The target was an acyl carrier protein from Alphaproteobacteria. Its binding site was a mostly helical surface, mixing charged and hydrophobic side chains, together with an adjoining loop.

Target sequence: MAIADVNDILFKLSGIAAEHFGVAGLQLRESTTAADVPGWDSIAHIQLMLRVEEEFGIRFKTVEIGGVQNVGELARRVMDHLRQ

The starting binder was an antibody Fv: VH: QVQLVQSGAEVKKPGSSVKVSCKASGGTSGILMMSWVRQAPGQGLEWMGWIRAFVGNTNYAQKFQGRVIITADESSNTAYMELNSLKSEDTAVYYCAKPPFSSPDYGNFGGTRSKHIWGQGTMVTVSS VL: DIVLTQTPLSLPVSLGDQASISCRSSQSLVDDDGNTYLHWYLQKPGQSPKLLIYKVSNLISGVPDRFSGSGSGTDFTLKISRVEAEDLGVYFCSQSTKSPILTFGAGTKLELK

Computed backbone of the complex, before any changes:
Amino acid sequence: MAIADVNDILFKLSGIAAEHFGVAGLQLRESTTAADVPGWDSIAHIQLMLRVEEEFGIRFKTVEIGGVQNVGELARRVMDHLRQ
Amino acid sequence: QVQLVQSGAEVKKPGSSVKVSCKASGGTSGILMMSWVRQAPGQGLEWMGWIRAFVGNTNYAQKFQGRVIITADESSNTAYMELNSLKSEDTAVYYCAKPPFSSPDYGNFGGTRSKHIWGQGTMVTVSS
Amino acid sequence: DIVLTQTPLSLPVSLGDQASISCRSSQSLVDDDGNTYLHWYLQKPGQSPKLLIYKVSNLISGVPDRFSGSGSGTDFTLKISRVEAEDLGVYFCSQSTKSPILTFGAGTKLELK
Repeated sequence: MAIADVNDILFKLSGIAAEHFGVAGLQLRESTTAADVPGWDSIAHIQLMLRVEEEFGIRFKTVEIGGVQNVGELARRVMDHLRQ
Repeated sequence: QVQLVQSGAEVKKPGSSVKVSCKASGGTSGILMMSWVRQAPGQGLEWMGWIRAFVGNTNYAQKFQGRVIITADESSNTAYMELNSLKSEDTAVYYCAKPPFSSPDYGNFGGTRSKHIWGQGTMVTVSS
Repeated sequence: DIVLTQTPLSLPVSLGDQASISCRSSQSLVDDDGNTYLHWYLQKPGQSPKLLIYKVSNLISGVPDRFSGSGSGTDFTLKISRVEAEDLGVYFCSQSTKSPILTFGAGTKLELK
């Protein structure tokens, strides 16, 4: 079953990340990287990935947790797992 | 801070259907995943199925296949569980829940909290 | 189908006692990601189940450290070092290894002697 589009996932990810990083009104774009968001260090990244897993009901492979270049890549990984 | 609030108790006759609602409110920005679990009087917990509301796919326990329909309305943050062809053995408390799928506790990162919650339960009694 | 067997089914205690509850699985609860998806709940009379421990040994925030979980593969234990009145109720183990499919143990009732 197809999901709506990447923008719908970005919207949900933005809400999750805003809560996670304590950044009110955070809007993630495909080009957004960890450097663009205050507090997004290695530890915060691992915990964010765990939060995304729990919220969407998916389980990332270990290599996917550390290998995300930007939010666009994260959103595509989420889409791929939701289609399984 | 996140709460799951379920519809009220129901009394049903054998052969009929019941539809229980579960509304998420509080700090969550929508229902992404929801499980349904039931508990017969004096008995243990029995998983019925789940929905990923964002994409609409479901998975049902084999025991309930063909009798259970789990749906969600993302706009109202409400999940539903419908159980058809009711029998007296379906008398139970029905729960919606966000049980641990992977890691339900994110530490104190960015603030607080665990995202593991259960609704208050809905008693469904099936009798003649 | 993964079957969880809890022992004992009833555990009478005095306040201050140490308590130990066992959960045995018919299959390994280790998933392909290396994690072990065994969890513990407490259900008090008239209430919904409440998660205490996830993935064997991780205490949910706010759960007192007198609770601990241990085990591996197929054999798991929940321990309470000093039972308090608020700990009374029914304890369930649960697994989510073939997620999202869940199964539960039959429960262990922790009750006063």

All structures, and all judgments of whether binding rose, fell or held, were computed, not measured. Numbering runs sequentially along each chain, without an antibody scheme. Binder residues are labelled heavy or light, and all others belong to the target.

At the start, heavy L32, F54 and V55 covered a patch around target K12, F56 and L82. The heavy CDR3 loop lay against E53 and E54, and the light chain gathered around R59. Each design was made from, and compared with, the best so far, called the parent sequence.

The predicted affinity conferred by S to L at heavy position 103 and Y to D at light position 37 fell far below that of the parent sequence. The serine had touched L50 and hydrogen-bonded through its backbone to E54, while the tyrosine had rested against R59. The variant could not be placed reliably, so its new contacts were unknown.

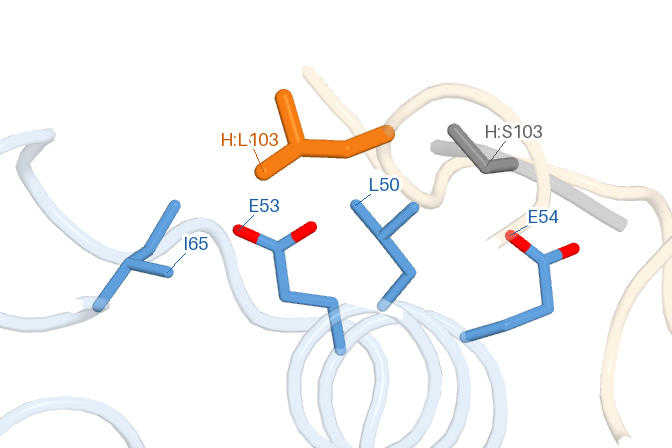
S to L at heavy position 103 is overlaid on the parent pose near target L50, E53 and E54, with the old side chain gray, the new one orange and target residues blue. Each close-up shows one of several predicted models, with close polar atoms joined by dashes; some don't hold up in repeat predictions, and the text doesn't count them.

For K to L at heavy position 115, again with Y to D at light position 37, predicted affinity was severely compromised. The lysine had only grazed E19 and E55, and again no dependable pose emerged. Suspicion fell on the shared aspartate: despite a charge complementary to R59, it may have been too small to replace the ring's packing surface.

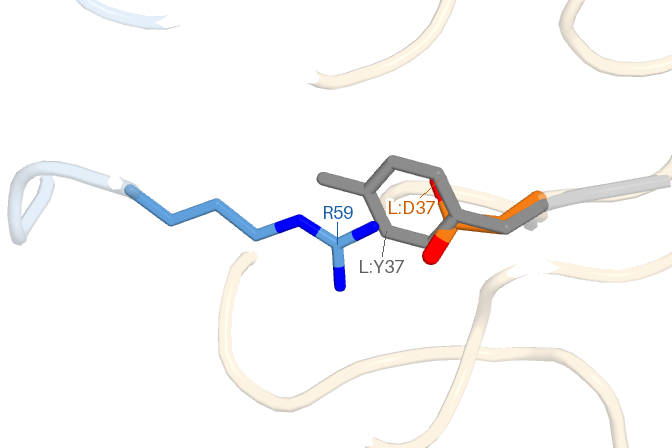
Y to D at light position 37 is overlaid on the parent pose beside target R59.

Taken together, Y to Q at light position 37 and S to N at light position 96 appeared to disfavor binding in the model. Glutamine still lay against R59, and asparagine added a side-chain hydrogen bond to it. However, heavy F101 and S102 lost their backbone bonds to E54, which may have outweighed the local gain.

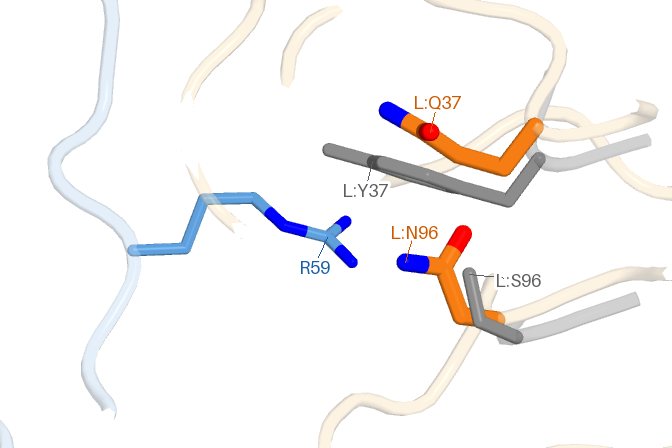
Y to Q at light position 37 and S to N at light position 96 appear beside target R59, with the parent overlaid on the new pose.

The design with S to G at heavy position 29 and S to V at light position 99 might well, by prediction, bind about as tightly as the parent sequence. The serines had merely brushed K12 and R59, respectively. Glycine made no lasting contact and valine stayed marginal, so little was exchanged. Neither replacement was kept.

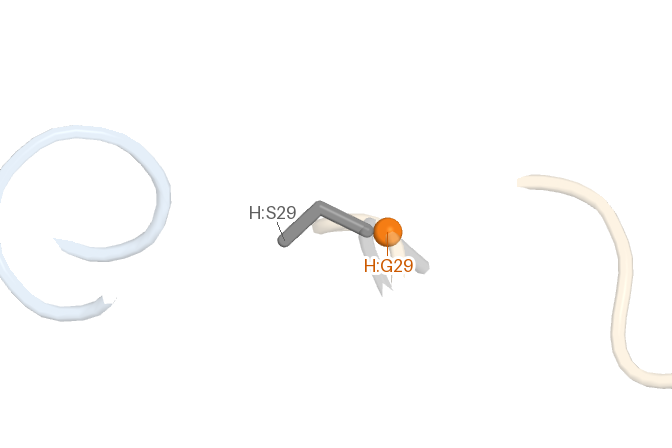
S to G at heavy position 29 is shown with no target residue near enough to draw.

Against this target, the design with P to G at heavy position 100 and S to V at heavy position 102 was a worse predicted binder than the parent sequence. The proline had scarcely reached E54, whereas the serine had hydrogen-bonded to E53. No reliable pose resulted. Loss of the hydroxyl and a more flexible loop were both plausible causes.

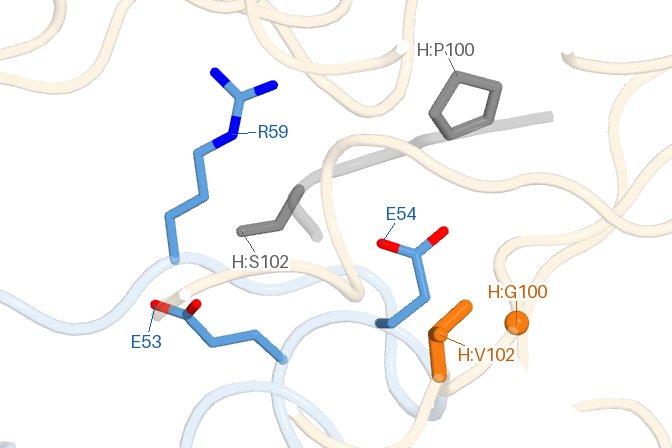
P to G at heavy position 100 and S to V at heavy position 102 are overlaid on the parent pose near target E53, E54 and R59.

The design with F to M at heavy position 101 and G to D at heavy position 110 looked, computationally, like neither a better nor a worse binder, and the parent sequence stayed. Methionine kept the phenylalanine's contacts with G57 and I58, packed against E53 and E54, and let go of R59. Aspartate lost the glycine's backbone bond to H20. Apparently neither that bond nor the aromatic ring was indispensable.

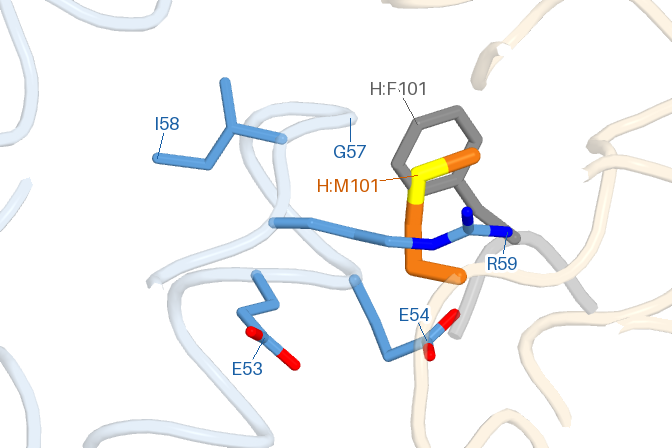
F to M at heavy position 101 is shown among target E53, E54, G57, I58 and R59.

The predicted affinity conferred by F to S at heavy position 101 and Y to H at light position 37 exceeded that of the parent sequence. Serine touched L50 in place of the loop from G57 to R59, and the backbone bond of heavy S102 moved from E54 to E53. Histidine preserved the packing against R59 and added a hydrogen bond. The smaller heavy residue may have let its loop resettle, though the two effects could not be separated. This design became the parent sequence.

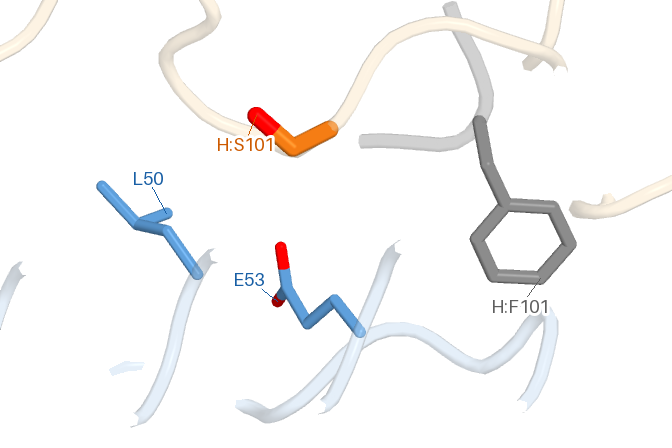
F to S at heavy position 101 appears near target L50 and E53, with the earlier binder overlaid on the new pose.

For S to F at heavy position 103 and S to Y at light position 96, predicted affinity was compromised. Phenylalanine touched L50 just as serine had, so its bulk found no new partner. Tyrosine retained the backbone bond to R59 but gave up the serine's side-chain bond, with no evident compensation.

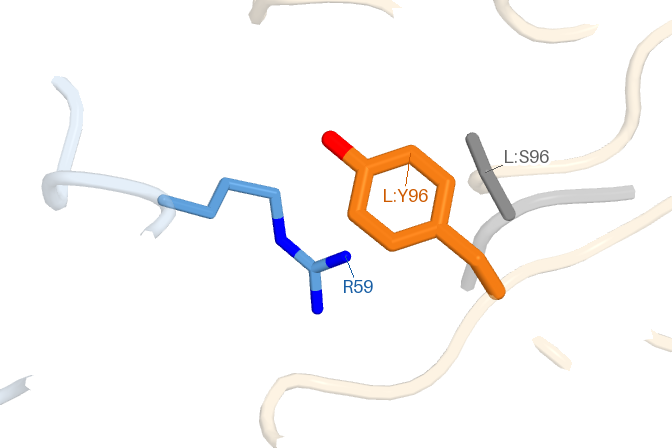
S to Y at light position 96 is shown beside target R59.

As a pair, R to L at heavy position 52 and F to I at heavy position 54 appeared to disfavor modelled binding strongly. The arginine had hydrogen-bonded to the backbone of G57 and L82, and the phenylalanine had covered A4, D8, I9, K12, F56 and L82. No trustworthy pose was found, but leucine cannot donate such side-chain bonds, and isoleucine probably could not span so broad a patch.

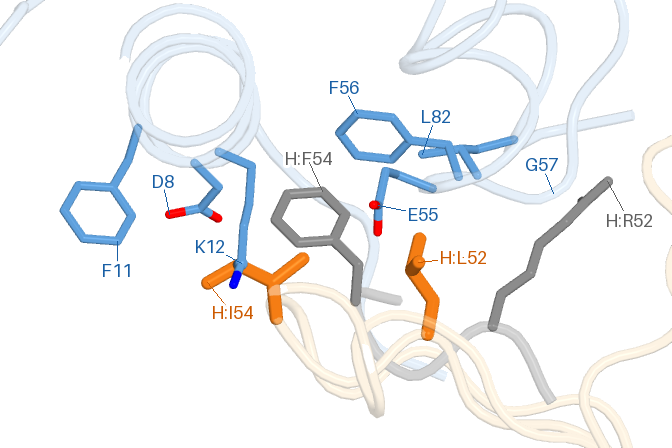
R to L at heavy position 52 and F to I at heavy position 54 are shown near target D8, K12, F56, G57 and L82.

The design with L to S at heavy position 32 and F to Y at heavy position 54 might well, by prediction, bind far less tightly than the parent sequence. Serine gained a hydrogen bond to E55 but lost the leucine's packing against K12 and F56. Tyrosine reached only K12 and F56, and the salt bridge from heavy E74 to K12 disappeared. This patch seemed to reward nonpolar coverage over added hydroxyls.

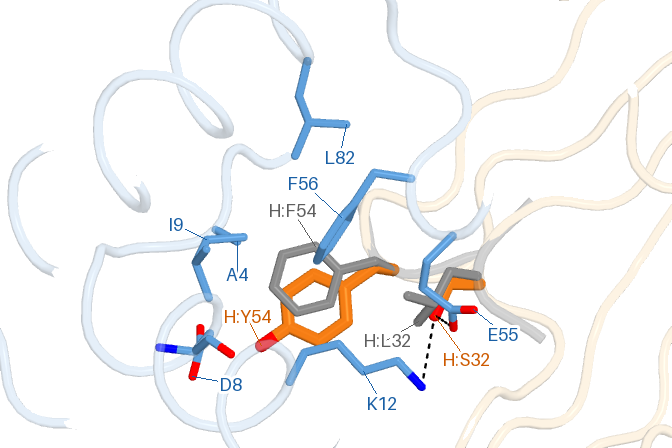
L to S at heavy position 32 and F to Y at heavy position 54 are shown near target I9, K12, E55, F56 and L82.

Against this target, the design with V to L at heavy position 55 and S to Y at light position 96 was a better predicted binder than the parent sequence, and replaced it. Leucine touched L82 as valine had, perhaps fitting better through its longer reach. Tyrosine again gave up a hydrogen bond to R59, but this time packed against it. Since the same tyrosine had appeared in a poorer design, either leucine supplied the gain or the tyrosine's value depended on context.

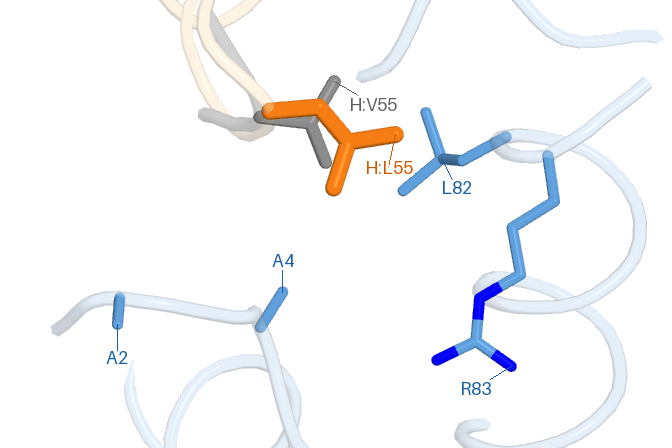
V to L at heavy position 55 is shown near target A2, A4, L82 and R83.

The design with S to V at heavy position 101 and S to F at heavy position 102 looked like a far worse binder in the model. Valine kept L50 and added contacts with E53 and E54, but phenylalanine held no stable contact where serine had hydrogen-bonded to E53. Losing that polar anchor was the likelier cause.

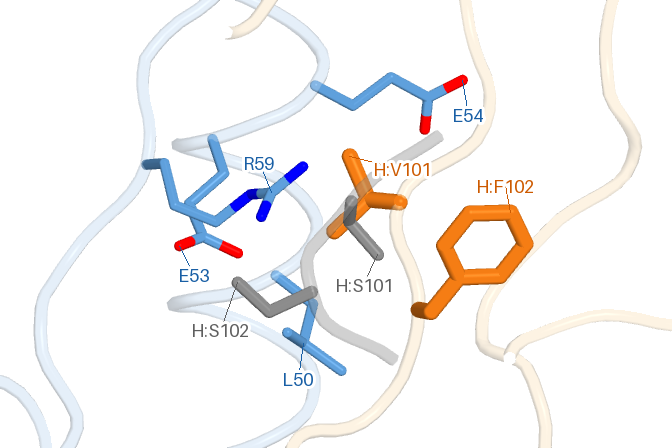
S to V at heavy position 101 and S to F at heavy position 102 are shown near target L50, E53, E54 and R59.

The predicted affinity conferred by S to G at heavy position 29 and P to I at heavy position 104 trailed far behind that of the parent sequence. This serine, marginal earlier, now hydrogen-bonded to E55, whereas glycine only skimmed R51 and E55. Neither proline nor isoleucine made a lasting contact, although proline may have shaped its loop. The same glycine had been tolerated before, so the changed setting, the isoleucine or both could have been responsible.

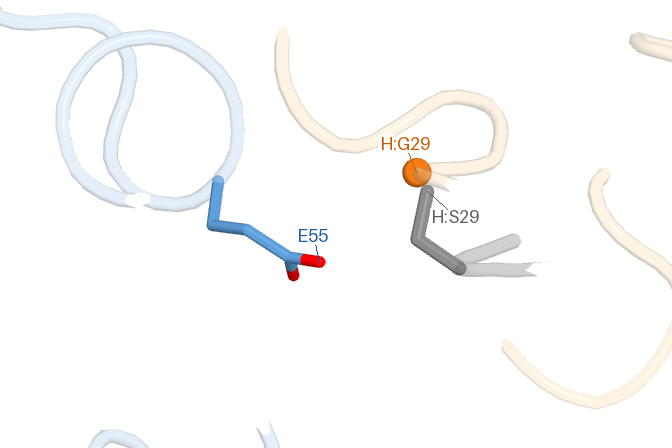
S to G at heavy position 29 appears beside target E55, with the parent overlaid on the new pose.

For R to W at heavy position 113 and P to L at light position 100, predicted affinity was reduced. The arginine had formed a salt bridge with E55 despite lying against the like-charged R51, while tryptophan engaged neither. Leucine packed against G57, which proline had hardly reached, but this apparently did not repay the loss.

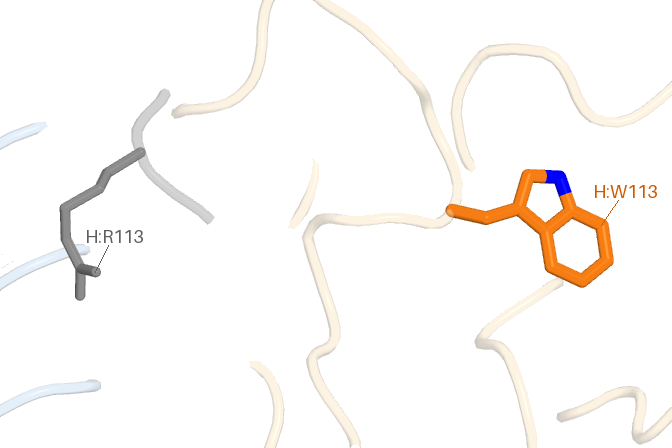
R to W at heavy position 113 appears with the parent overlaid on the new pose and no target residue near enough to draw.

Taken together, L to V at heavy position 55 and S to V at heavy position 102 appeared to disfavor computed binding sharply. The first replacement restored the original valine, which still touched L82. The second removed the hydrogen bonds to E53, leaving only glancing contact. Every design that replaced heavy S102 had thus fared worse, though none changed it alone.

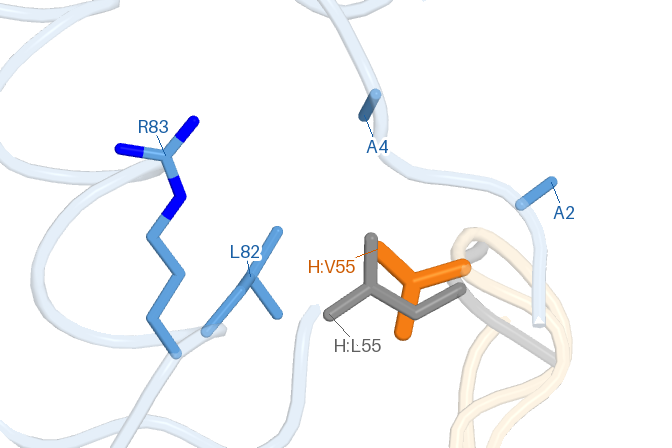
L to V at heavy position 55 is shown near target A2, A4, L82 and R83.

The design with R to N at heavy position 113 and H to W at light position 37 might well, by prediction, bind less tightly than the parent sequence. The short, neutral asparagine lost the arginine's contacts with E55 and R51. Tryptophan lay against R59 as histidine had, but light Y96 no longer packed there, possibly because the larger ring crowded it.

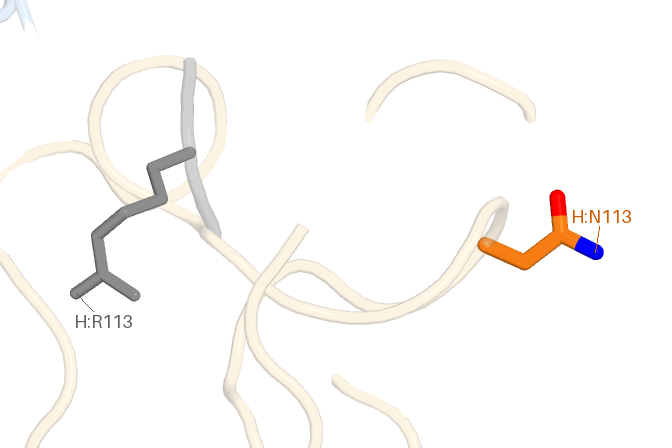
R to N at heavy position 113 appears with the parent overlaid on the new pose and no target residue near enough to draw.

Against this target, the design with R to L at heavy position 52 and S to K at heavy position 101 was a far worse predicted binder than the parent sequence. It removed the arginine that bonded to the backbone of G57 and L82, and put a long, charged side chain where serine had touched L50. As with the earlier leucine at heavy position 52, no reliable pose emerged, which pointed toward the lost arginine.

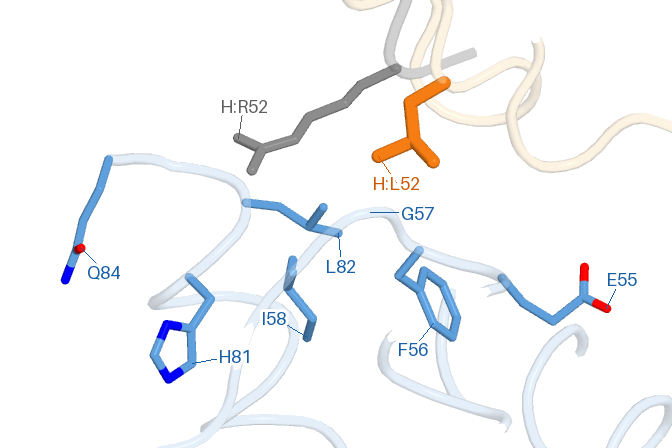
R to L at heavy position 52 is shown near target F56, G57, I58 and L82.

The best design overall carried V to L at heavy position 55, F to S at heavy position 101, Y to H at light position 37 and S to Y at light position 96. Its predicted binding was far better than that of the starting antibody, and its interface was modelled with moderate confidence.

Final sequence: VH: QVQLVQSGAEVKKPGSSVKVSCKASGGTSGILMMSWVRQAPGQGLEWMGWIRAFLGNTNYAQKFQGRVIITADESSNTAYMELNSLKSEDTAVYYCAKPPSSSPDYGNFGGTRSKHIWGQGTMVTVSS VL: DIVLTQTPLSLPVSLGDQASISCRSSQSLVDDDGNTHLHWYLQKPGQSPKLLIYKVSNLISGVPDRFSGSGSGTDFTLKISRVEAEDLGVYFCSQYTKSPILTFGAGTKLELK

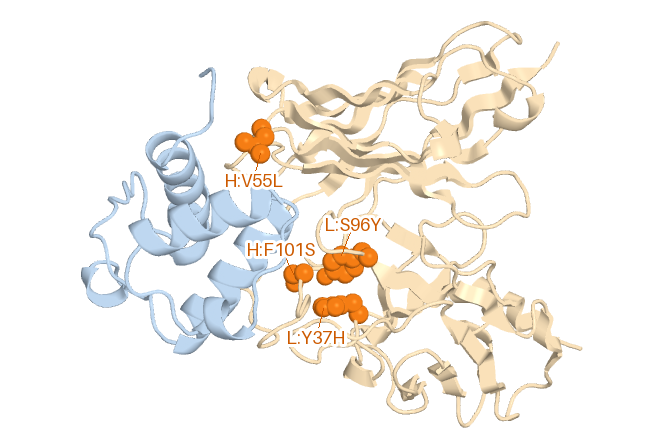
The whole final complex is shown with the target pale blue, the binder pale orange and side chains that differ from the start as orange spheres.

Because replacements came in pairs, the preferences of single positions remained inferences. On the patch around target K12, F56 and L82, the predictions favored nonpolar coverage from heavy L32, F54 and L55, with heavy R52 alongside to donate hydrogen bonds to the target backbone. Along the helix bearing L50, E53 and E55, they favored small side chains at heavy positions 101 and 103, a serine hydroxyl at heavy position 102 for E53, and heavy S29 and R113 as polar partners for E55. Around target R59, they favored rings that could pack against the arginine, with histidine at light position 37 and, in the company of heavy L55, tyrosine at light position 96.

The predictions argued against aspartate at light position 37, hydrophobic residues at heavy position 102, added polarity at heavy positions 32 and 54, and removal of heavy R52 or R113. They favored a binder that covered the nonpolar patch while keeping hydrogen-bond donors on the target's acidic side chains and exposed backbone.